# Fitting a minibinder to a Thermus thermophilus acetyltransferase

The starting design was an 80-residue minibinder that laid two long helices, a short opening helix and a loop against its target, a probable acetyltransferase of phosphonate metabolism from Thermus thermophilus. Every structure and binding effect described here was predicted by computer, and none was measured.

Target: MPWPDPIVAPTARVRGSQLARYTCVGEESVLEESVLGDYSYVMERCFLQNAHLGRFVSVAAHVCLGAPEHPLDRPSTHHFTYRSAQYGLGEDGKAFFHWRGLQKVEVDHDVWIGHGAVVLAGVRIGRGAVVGAGSVVTRDVPPYRASGPTSPPWSTSSW

Starting design: MFFLDDDFDLDDFVDDDVSIDELIEHVKFKLKLFETELKALARRGHHHGGHPFIHLVRIMEAMYLRVLRILERLREAQRR

In silico complex, binder last:
Amino acid sequence: MPWPDPIVAPTARVRGSQLARYTCVGEESVLEESVLGDYSYVMERCFLQNAHLGRFVSVAAHVCLGAPEHPLDRPSTHHFTYRSAQYGLGEDGKAFFHWRGLQKVEVDHDVWIGHGAVVLAGVRIGRGAVVGAGSVVTRDVPPYRASGPTSPPWSTSSW
Amino acid sequence: MFFLDDDFDLDDFVDDDVSIDELIEHVKFKLKLFETELKALARRGHHHGGHPFIHLVRIMEAMYLRVLRILERLREAQRR
Repeated sequence: MPWPDPIVAPTARVRGSQLARYTCVGEESVLEESVLGDYSYVMERCFLQNAHLGRFVSVAAHVCLGAPEHPLDRPSTHHFTYRSAQYGLGEDGKAFFHWRGLQKVEVDHDVWIGHGAVVLAGVRIGRGAVVGAGSVVTRDVPPYRASGPTSPPWSTSSW
Repeated sequence: MFFLDDDFDLDDFVDDDVSIDELIEHVKFKLKLFETELKALARRGHHHGGHPFIHLVRIMEAMYLRVLRILERLREAQRR
């Protein structure tokens, strides 16, 4: 293994991103403006946009980090481009970059994100939290808590 | 081989608002998740480049085992 250097699958696309030691990115995943801390991995077919992950973060397959609050209501690329041009990129470019910084997803250390989960832009996930498979996370998750419709499995049951 | 002591910081795994018993149960749960992941990866290894992920998950599992041992020793010290 080429540890400690990151391992990025051949079909993954990584741009504007920082990958720390002992990191791995799976096939067909897309990382844009994102950060992976030491010992963190992202399985296949994930989409990370402005997602800042700490250490020991496990991201399962088909996860989206940084989704807009209303993905189906999101303005088309045409509308987005029109608004950017209308504001003038020089001045609106500075405001746009500040706004983009506020839309980051922060994932603290020791977090597990289950298969097919969606985490909205601007959400903070506390250390040790578990995001259940298929969950849509719209609000911050406190440390060592589960996010999703089901109770955390470690409270009283196996799993 | 890597040096766990140079990269290891227990503070990455501890929260003052969570009891040592709850932290131990959390780490045990994470270890169970890693074992489940390893089994899934072994069945799919050549489909997803699973060799690198298997190796990384085993490295992480080893670190969590160390965390578990430390927490268990701390709990025993509190029970005196």

The binder's third helix pressed Phe53, Leu56, Val57 and Met60 against a largely aromatic target surface that included Tyr22, Tyr39, Tyr41 and Phe56. Binder His26, Lys30 and Tyr64 converged on target Asp110, while the loop around binder Phe13 ran past target Arg127 and Tyr144.

Each candidate was made from the working design, meaning the best binder so far.

## Val14 to Thr and Pro52 to Ala

The first candidate scored above the starting design and became the working design. In the loop, Thr14 kept the backbone hydrogen bonds to target Arg127 and Tyr144. Early in the third helix, Ala52 stayed against target Ile7 but left target Met1. Alanine may suit the helix, though the contacts did not explain the gain, and neither substitution was tested alone.

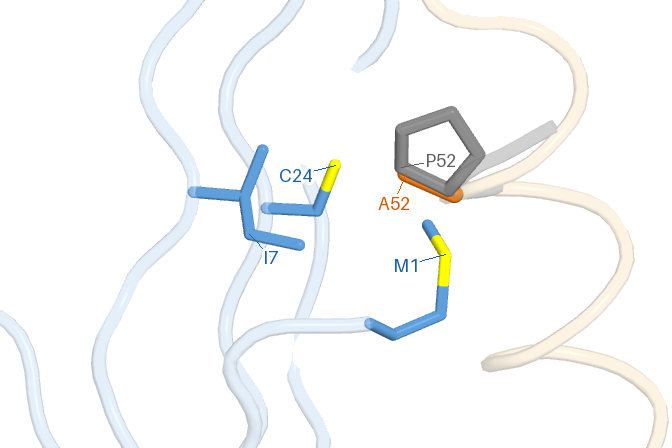
Pro52 to Ala beside target Met1, Ile7 and Cys24, with the old side chain gray, the new one orange and target residues blue. In every panel, a dashed line is a polar contact in that particular model; the text counts only contacts that most of the models share.

## Leu23 to Ala and Val57 to Thr

This pair scored far below the working design. Ala23, in the second helix, hardly reached target Tyr144, and Thr57, in the third, only grazed target Tyr41. Both rings lost a hydrophobic partner, which probably explains the drop.

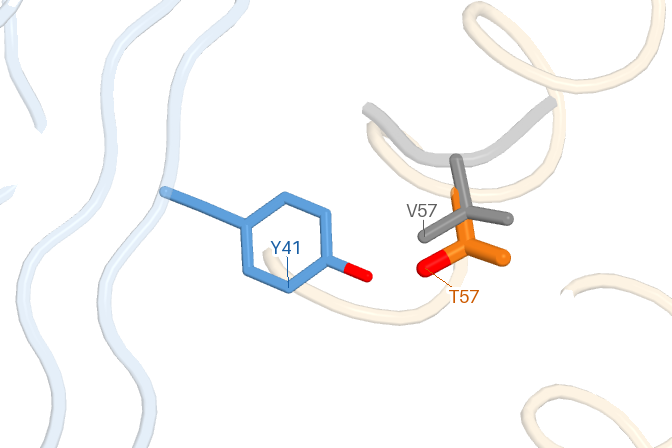
Val57 to Thr next to target Tyr41.

## Met1 to Phe and His26 to Val

The result was about level with the working design, which was retained. The binder's first residue made no lasting target contact in either form. In the second helix, Val26 gave up histidine's hydrogen bond to target Asp110, stayed against target Tyr144 and reached target Trp154. Binder Lys30 gained a hydrogen bond to the backbone of target Gly128, perhaps compensating.

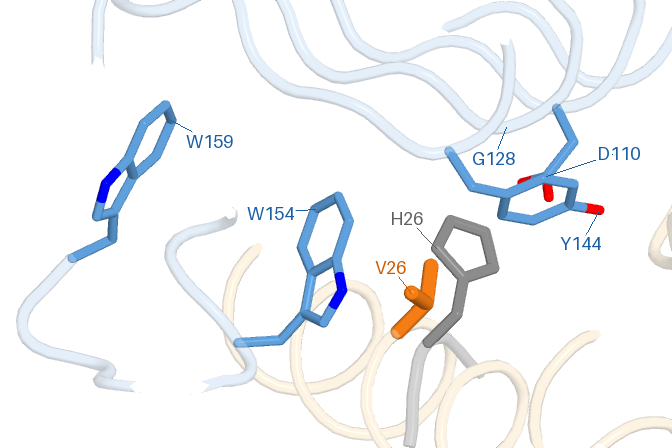
His26 to Val among target Asp110, Gly128, Tyr144 and Trp154.

## Phe13 to Met and Lys30 to Gln

This candidate scored below the working design. Met13 preserved the loop's contacts with target Phe56 and Tyr144. Neutral Gln30, however, lost lysine's salt bridge and hydrogen bond to target Asp110 and drew back from target Trp112. The missing charge pair is the likelier cause.

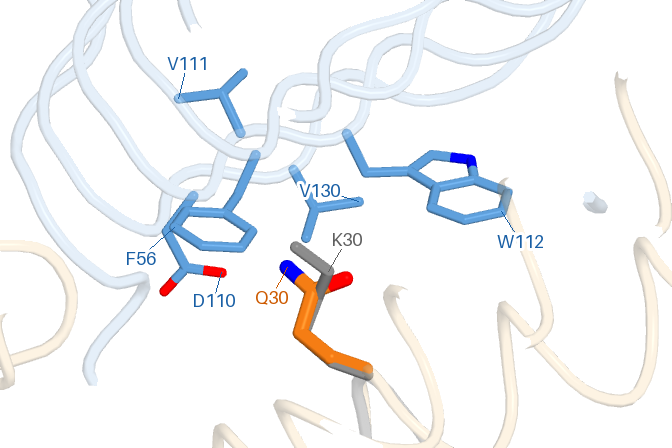
Lys30 to Gln near target Asp110, Trp112 and Val130.

## Leu41 to Ser and Met60 to Leu

Together these scored below the working design. In the second helix, Leu41 had only brushed target Met43, so serine had little contact to lose. Met60 had spanned target Tyr39, Tyr41 and Phe56, whereas leucine missed Tyr39. Methionine's longer, flexible chain may cover these rings better.

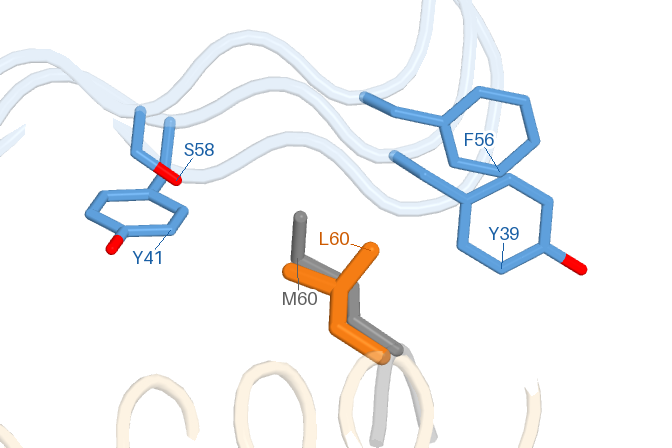
Met60 to Leu beside target Tyr39, Tyr41 and Phe56.

## Asp9 to Phe and Leu56 to Arg

The score fell far below that of the working design. Phe9, in the loop, gained contact with target Phe56. Leu56 had nestled among target Trp3, Tyr22, Tyr39 and Tyr41; arginine kept only Tyr22 from that group and hydrogen-bonded to nearby target backbone. Those bonds probably could not repay the cost of burying a charge among aromatic rings.

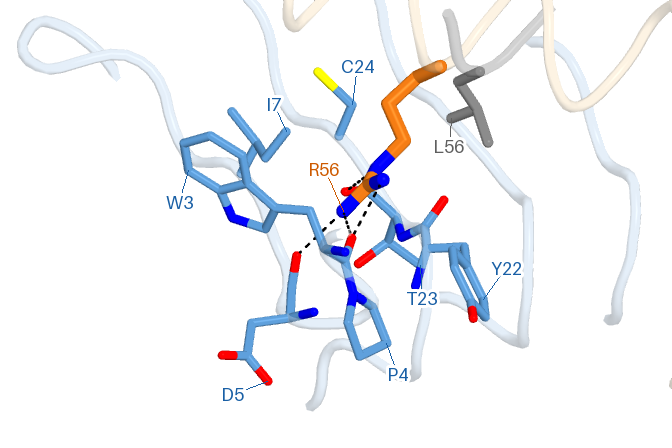
Leu56 to Arg among target Trp3, Asp5, Tyr22 and Thr23.

## Leu23 to Tyr and Leu56 to Ile

This candidate scored far below the working design. Tyr23 still lay against target Tyr144, and Ile56 retained target Trp3, Tyr22 and Tyr41 while losing Tyr39. Such modest changes hardly explain so large a fall, though tyrosine's bulk or isoleucine's branching near the backbone may have fitted poorly.

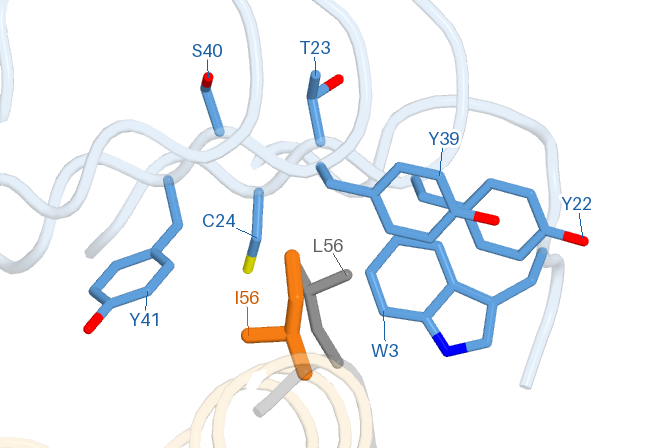
Leu56 to Ile with target Trp3, Tyr22, Tyr39 and Tyr41.

## Phe13 to Ile and Tyr64 to Val

These substitutions put the score far below the working design's. Ile13 traded target Phe56 for Asp110. In the third helix, Tyr64 had leaned on target Phe56 and hydrogen-bonded to target Asp110, and the short valine reached neither. Stripping both aromatic neighbours from that target ring was probably costly.

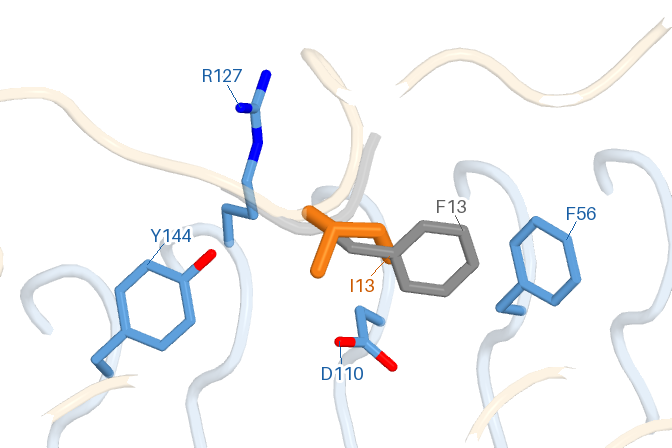
Phe13 to Ile near target Phe56, Asp110 and Tyr144.

## Leu4 to Gln and Glu22 to Arg

The score was essentially unchanged, and the working design stood. Leu4, in the opening helix, had only skimmed target Tyr22 and Tyr39, and glutamine made no lasting contact. Neither glutamate nor arginine at binder position 22 engaged the target steadily, which may explain why reversing the charge was tolerated.

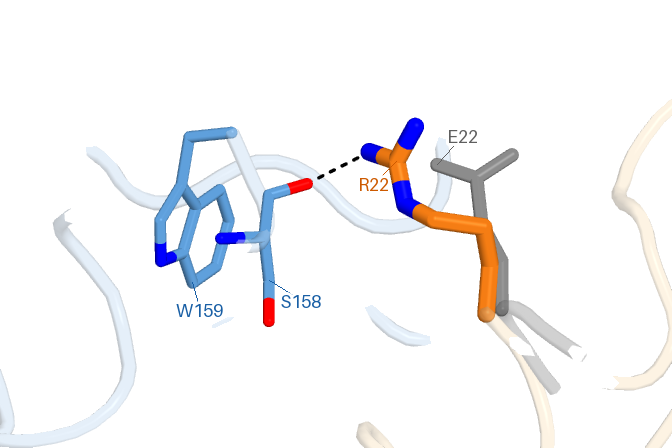
Glu22 to Arg with target Ser158 and Trp159.

## Phe29 to Asn and Glu37 to Gln

This second-helix pair scored on a par with the working design and was not kept. Asn29 retained target Trp154 but lost target Val130 and Trp159. Gln37 stayed against target Trp112 and added a hydrogen bond to target Tyr41. Either gain and loss cancelled, or neither mattered much.

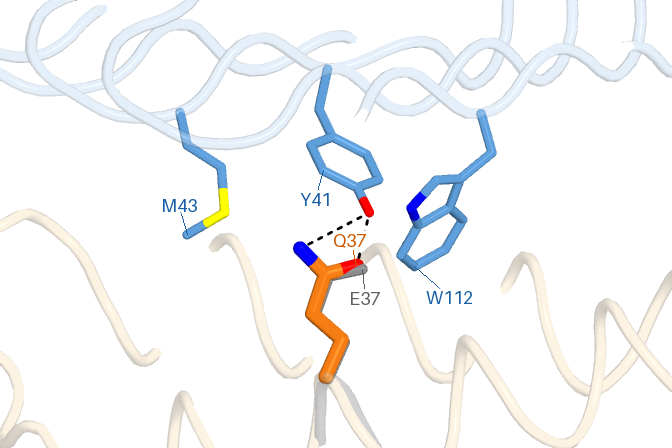
Glu37 to Gln beside target Tyr41, Met43 and Trp112.

## Ala52 to Gly and Tyr64 to Met

The candidate scored below the working design. Without alanine's methyl group, Gly52 only grazed target Ile7, and glycine also tends to loosen helices. Met64 lost tyrosine's contact with target Phe56 and its hydrogen bond to target Asp110. As with valine, the missing ring and hydroxyl plausibly contributed.

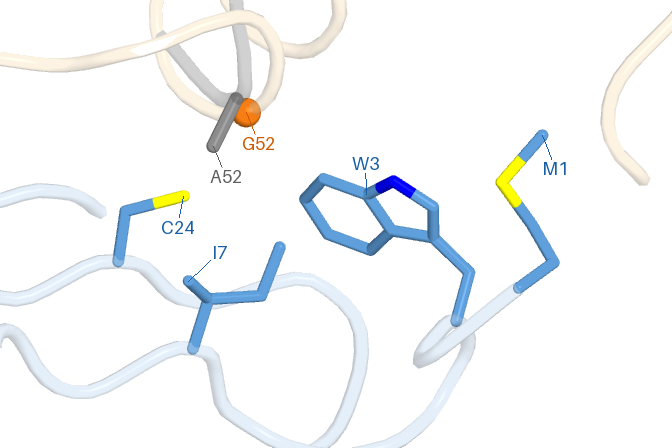
Ala52 to Gly near target Trp3, Ile7 and Cys24.

## Leu4 to Met and Leu56 to Phe

Here the score dropped far below the working design's. Met4 had no lasting hold on the target. The new ring at binder position 56 met target Ile7, Tyr22, Thr23 and Cys24, abandoning Trp3, Tyr39 and Tyr41. Binder Ala52 and Ile59 lost contacts too, suggesting that phenylalanine was too bulky for leucine's place.

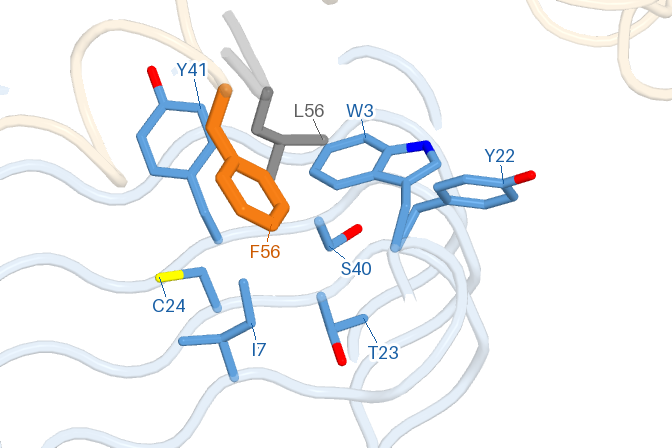
Leu56 to Phe among target Trp3, Ile7, Tyr22, Cys24 and Tyr41.

## Leu23 to Pro and Phe53 to Ile

This pair scored below the working design. Pro23 still touched target Tyr144, although proline can strain a helix. Phe53 had stretched across target Cys24, Gly26, Tyr41, Val42 and Met43, while isoleucine reached only Cys24 and Met43. That patch seems to suit a broad, flat side chain.

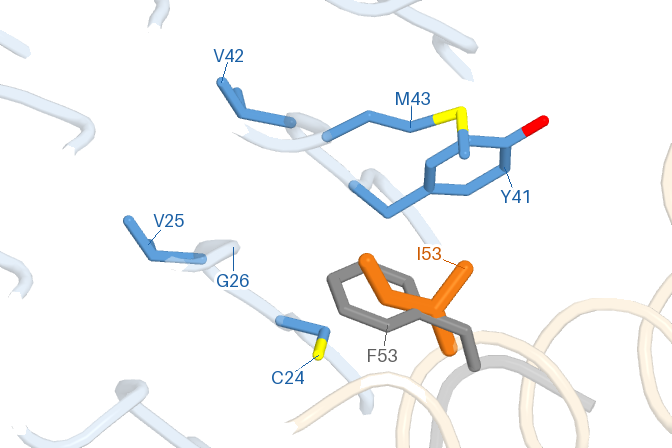
Phe53 to Ile with target Cys24, Gly26, Tyr41, Val42 and Met43.

## Phe29 to Tyr and Glu37 to Val

The candidate roughly tied with the working design and did not replace it. Tyr29 stayed on target Trp154, exchanging target Val130 and Trp159 for Pro152 and Pro153. Val37 touched target Trp112 as glutamate had, so the charge there appeared dispensable.

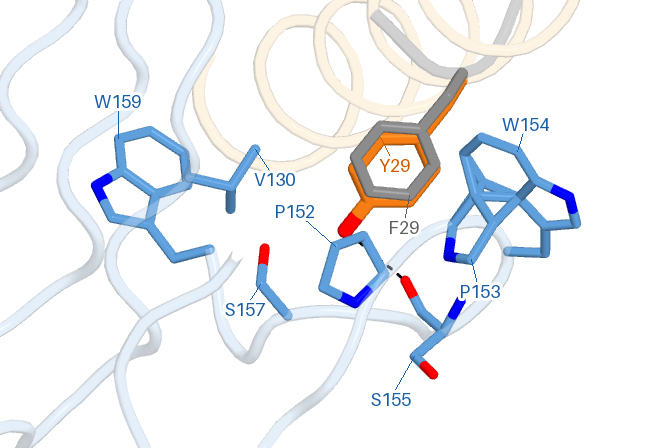
Phe29 to Tyr near target Val130, Pro152, Pro153 and Trp154.

## Asp11 to Thr and Phe13 to Gly

These loop substitutions scored below the working design. Thr11 lost the backbone hydrogen bond to target Arg127, and Gly13 let go of target Phe56 and Tyr144. Binder Phe8 and Asp9 took up some of those contacts, but binder Asp7 lost its salt bridge to target Arg21. The loop apparently rearranged, perhaps for want of its aromatic anchor.

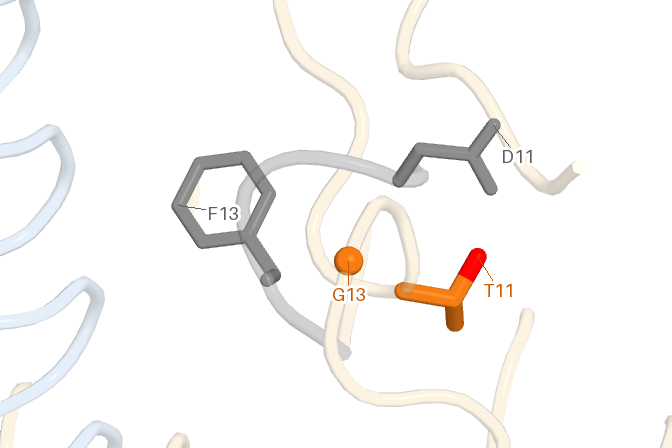
Phe13 to Gly and Asp11 to Thr, with the old binder laid onto the new pose and no target residue near enough to draw.

## Leu33 to Tyr and Ala52 to Met

The score landed far below the working design's. Tyr33, in the second helix, stayed against target Trp112 and added a hydrogen bond to it, while Met52 still touched target Ile7. Elsewhere, binder Phe29 lost contacts and binder Lys30 lost its hydrogen bond to the backbone of target Asp110. The larger side chains may have nudged the helices, but the contacts left the size of the drop unexplained.

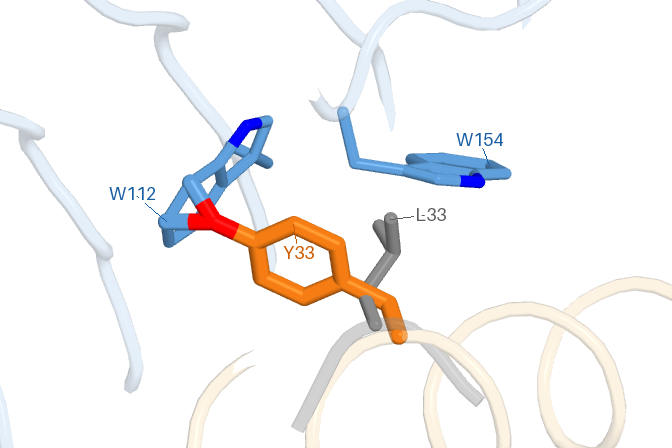
Leu33 to Tyr beside target Trp112 and Trp154.

## His26 to Asn and Val57 to Ile

This candidate scored above the working design and took its place. Asn26 hydrogen-bonded to the backbone of target Gly128 instead of to Asp110, and lay against target Tyr144 and Trp154. Binder Lys30 also bonded to that glycine. Ile57 kept valine's contact with target Tyr41, perhaps covering the ring more fully. Either substitution, or both, could account for the gain.

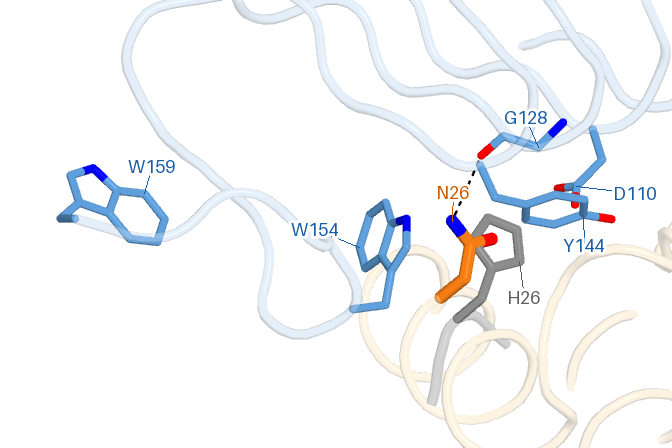
His26 to Asn among target Asp110, Gly128, Tyr144 and Trp154.

## Phe29 to Val and Gly49 to Met

The pair scored about even with the new working design and was not adopted. Val29 lost phenylalanine's contacts with target Val130, Pro152 and Trp154. Met49, in the loop before the third helix, reached target Ile7, Ala9 and Glu27, where glycine had made no lasting contact. The two changes may have offset each other.

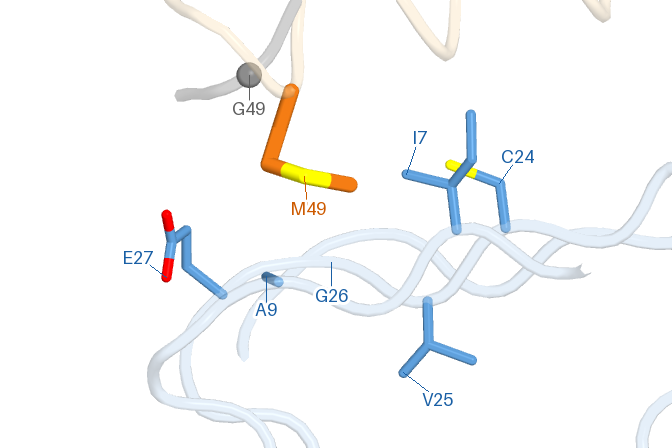
Gly49 to Met near target Ile7, Ala9 and Glu27.

## Val14 to Thr, His26 to Asn, Pro52 to Ala and Val57 to Ile together

The best design overall carried these four substitutions. It scored above the start, and its interface was predicted with confidence.

Final design: MFFLDDDFDLDDFTDDDVSIDELIENVKFKLKLFETELKALARRGHHHGGHAFIHLIRIMEAMYLRVLRILERLREAQRR

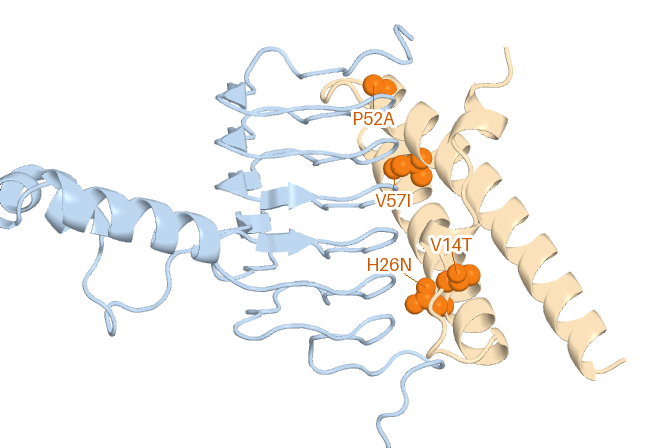
The whole final complex, with the target pale blue, the binder pale orange and side chains that differ from the start as orange spheres.

## What this target wants from a binder

Because substitutions came in pairs, the lessons for single positions are inferences. The predictions favored a closely fitted hydrophobic face on the binder's third helix: a broad ring at 53, leucine at 56, isoleucine or valine at 57 and methionine at 60, all meeting target Tyr41, with a small alanine at 52.

Around target Asp110 and Phe56, they favored the binder's positive Lys30, aromatic Phe13 and Tyr64, which offered both a ring and a hydrogen bond. Leucines at binder positions 23 and 33 suited target Tyr144 and Trp112, and asparagine at 26 could bond to target backbone. Binder positions 22, 29 and 37 appeared more forgiving.

For predicted binding, the things to avoid were charge or altered shape at binder position 56, polarity at 57, extra bulk at 33 and 52, glycine at 52, replacement of Leu23 or Lys30, and loss of the rings at 13, 53 and 64.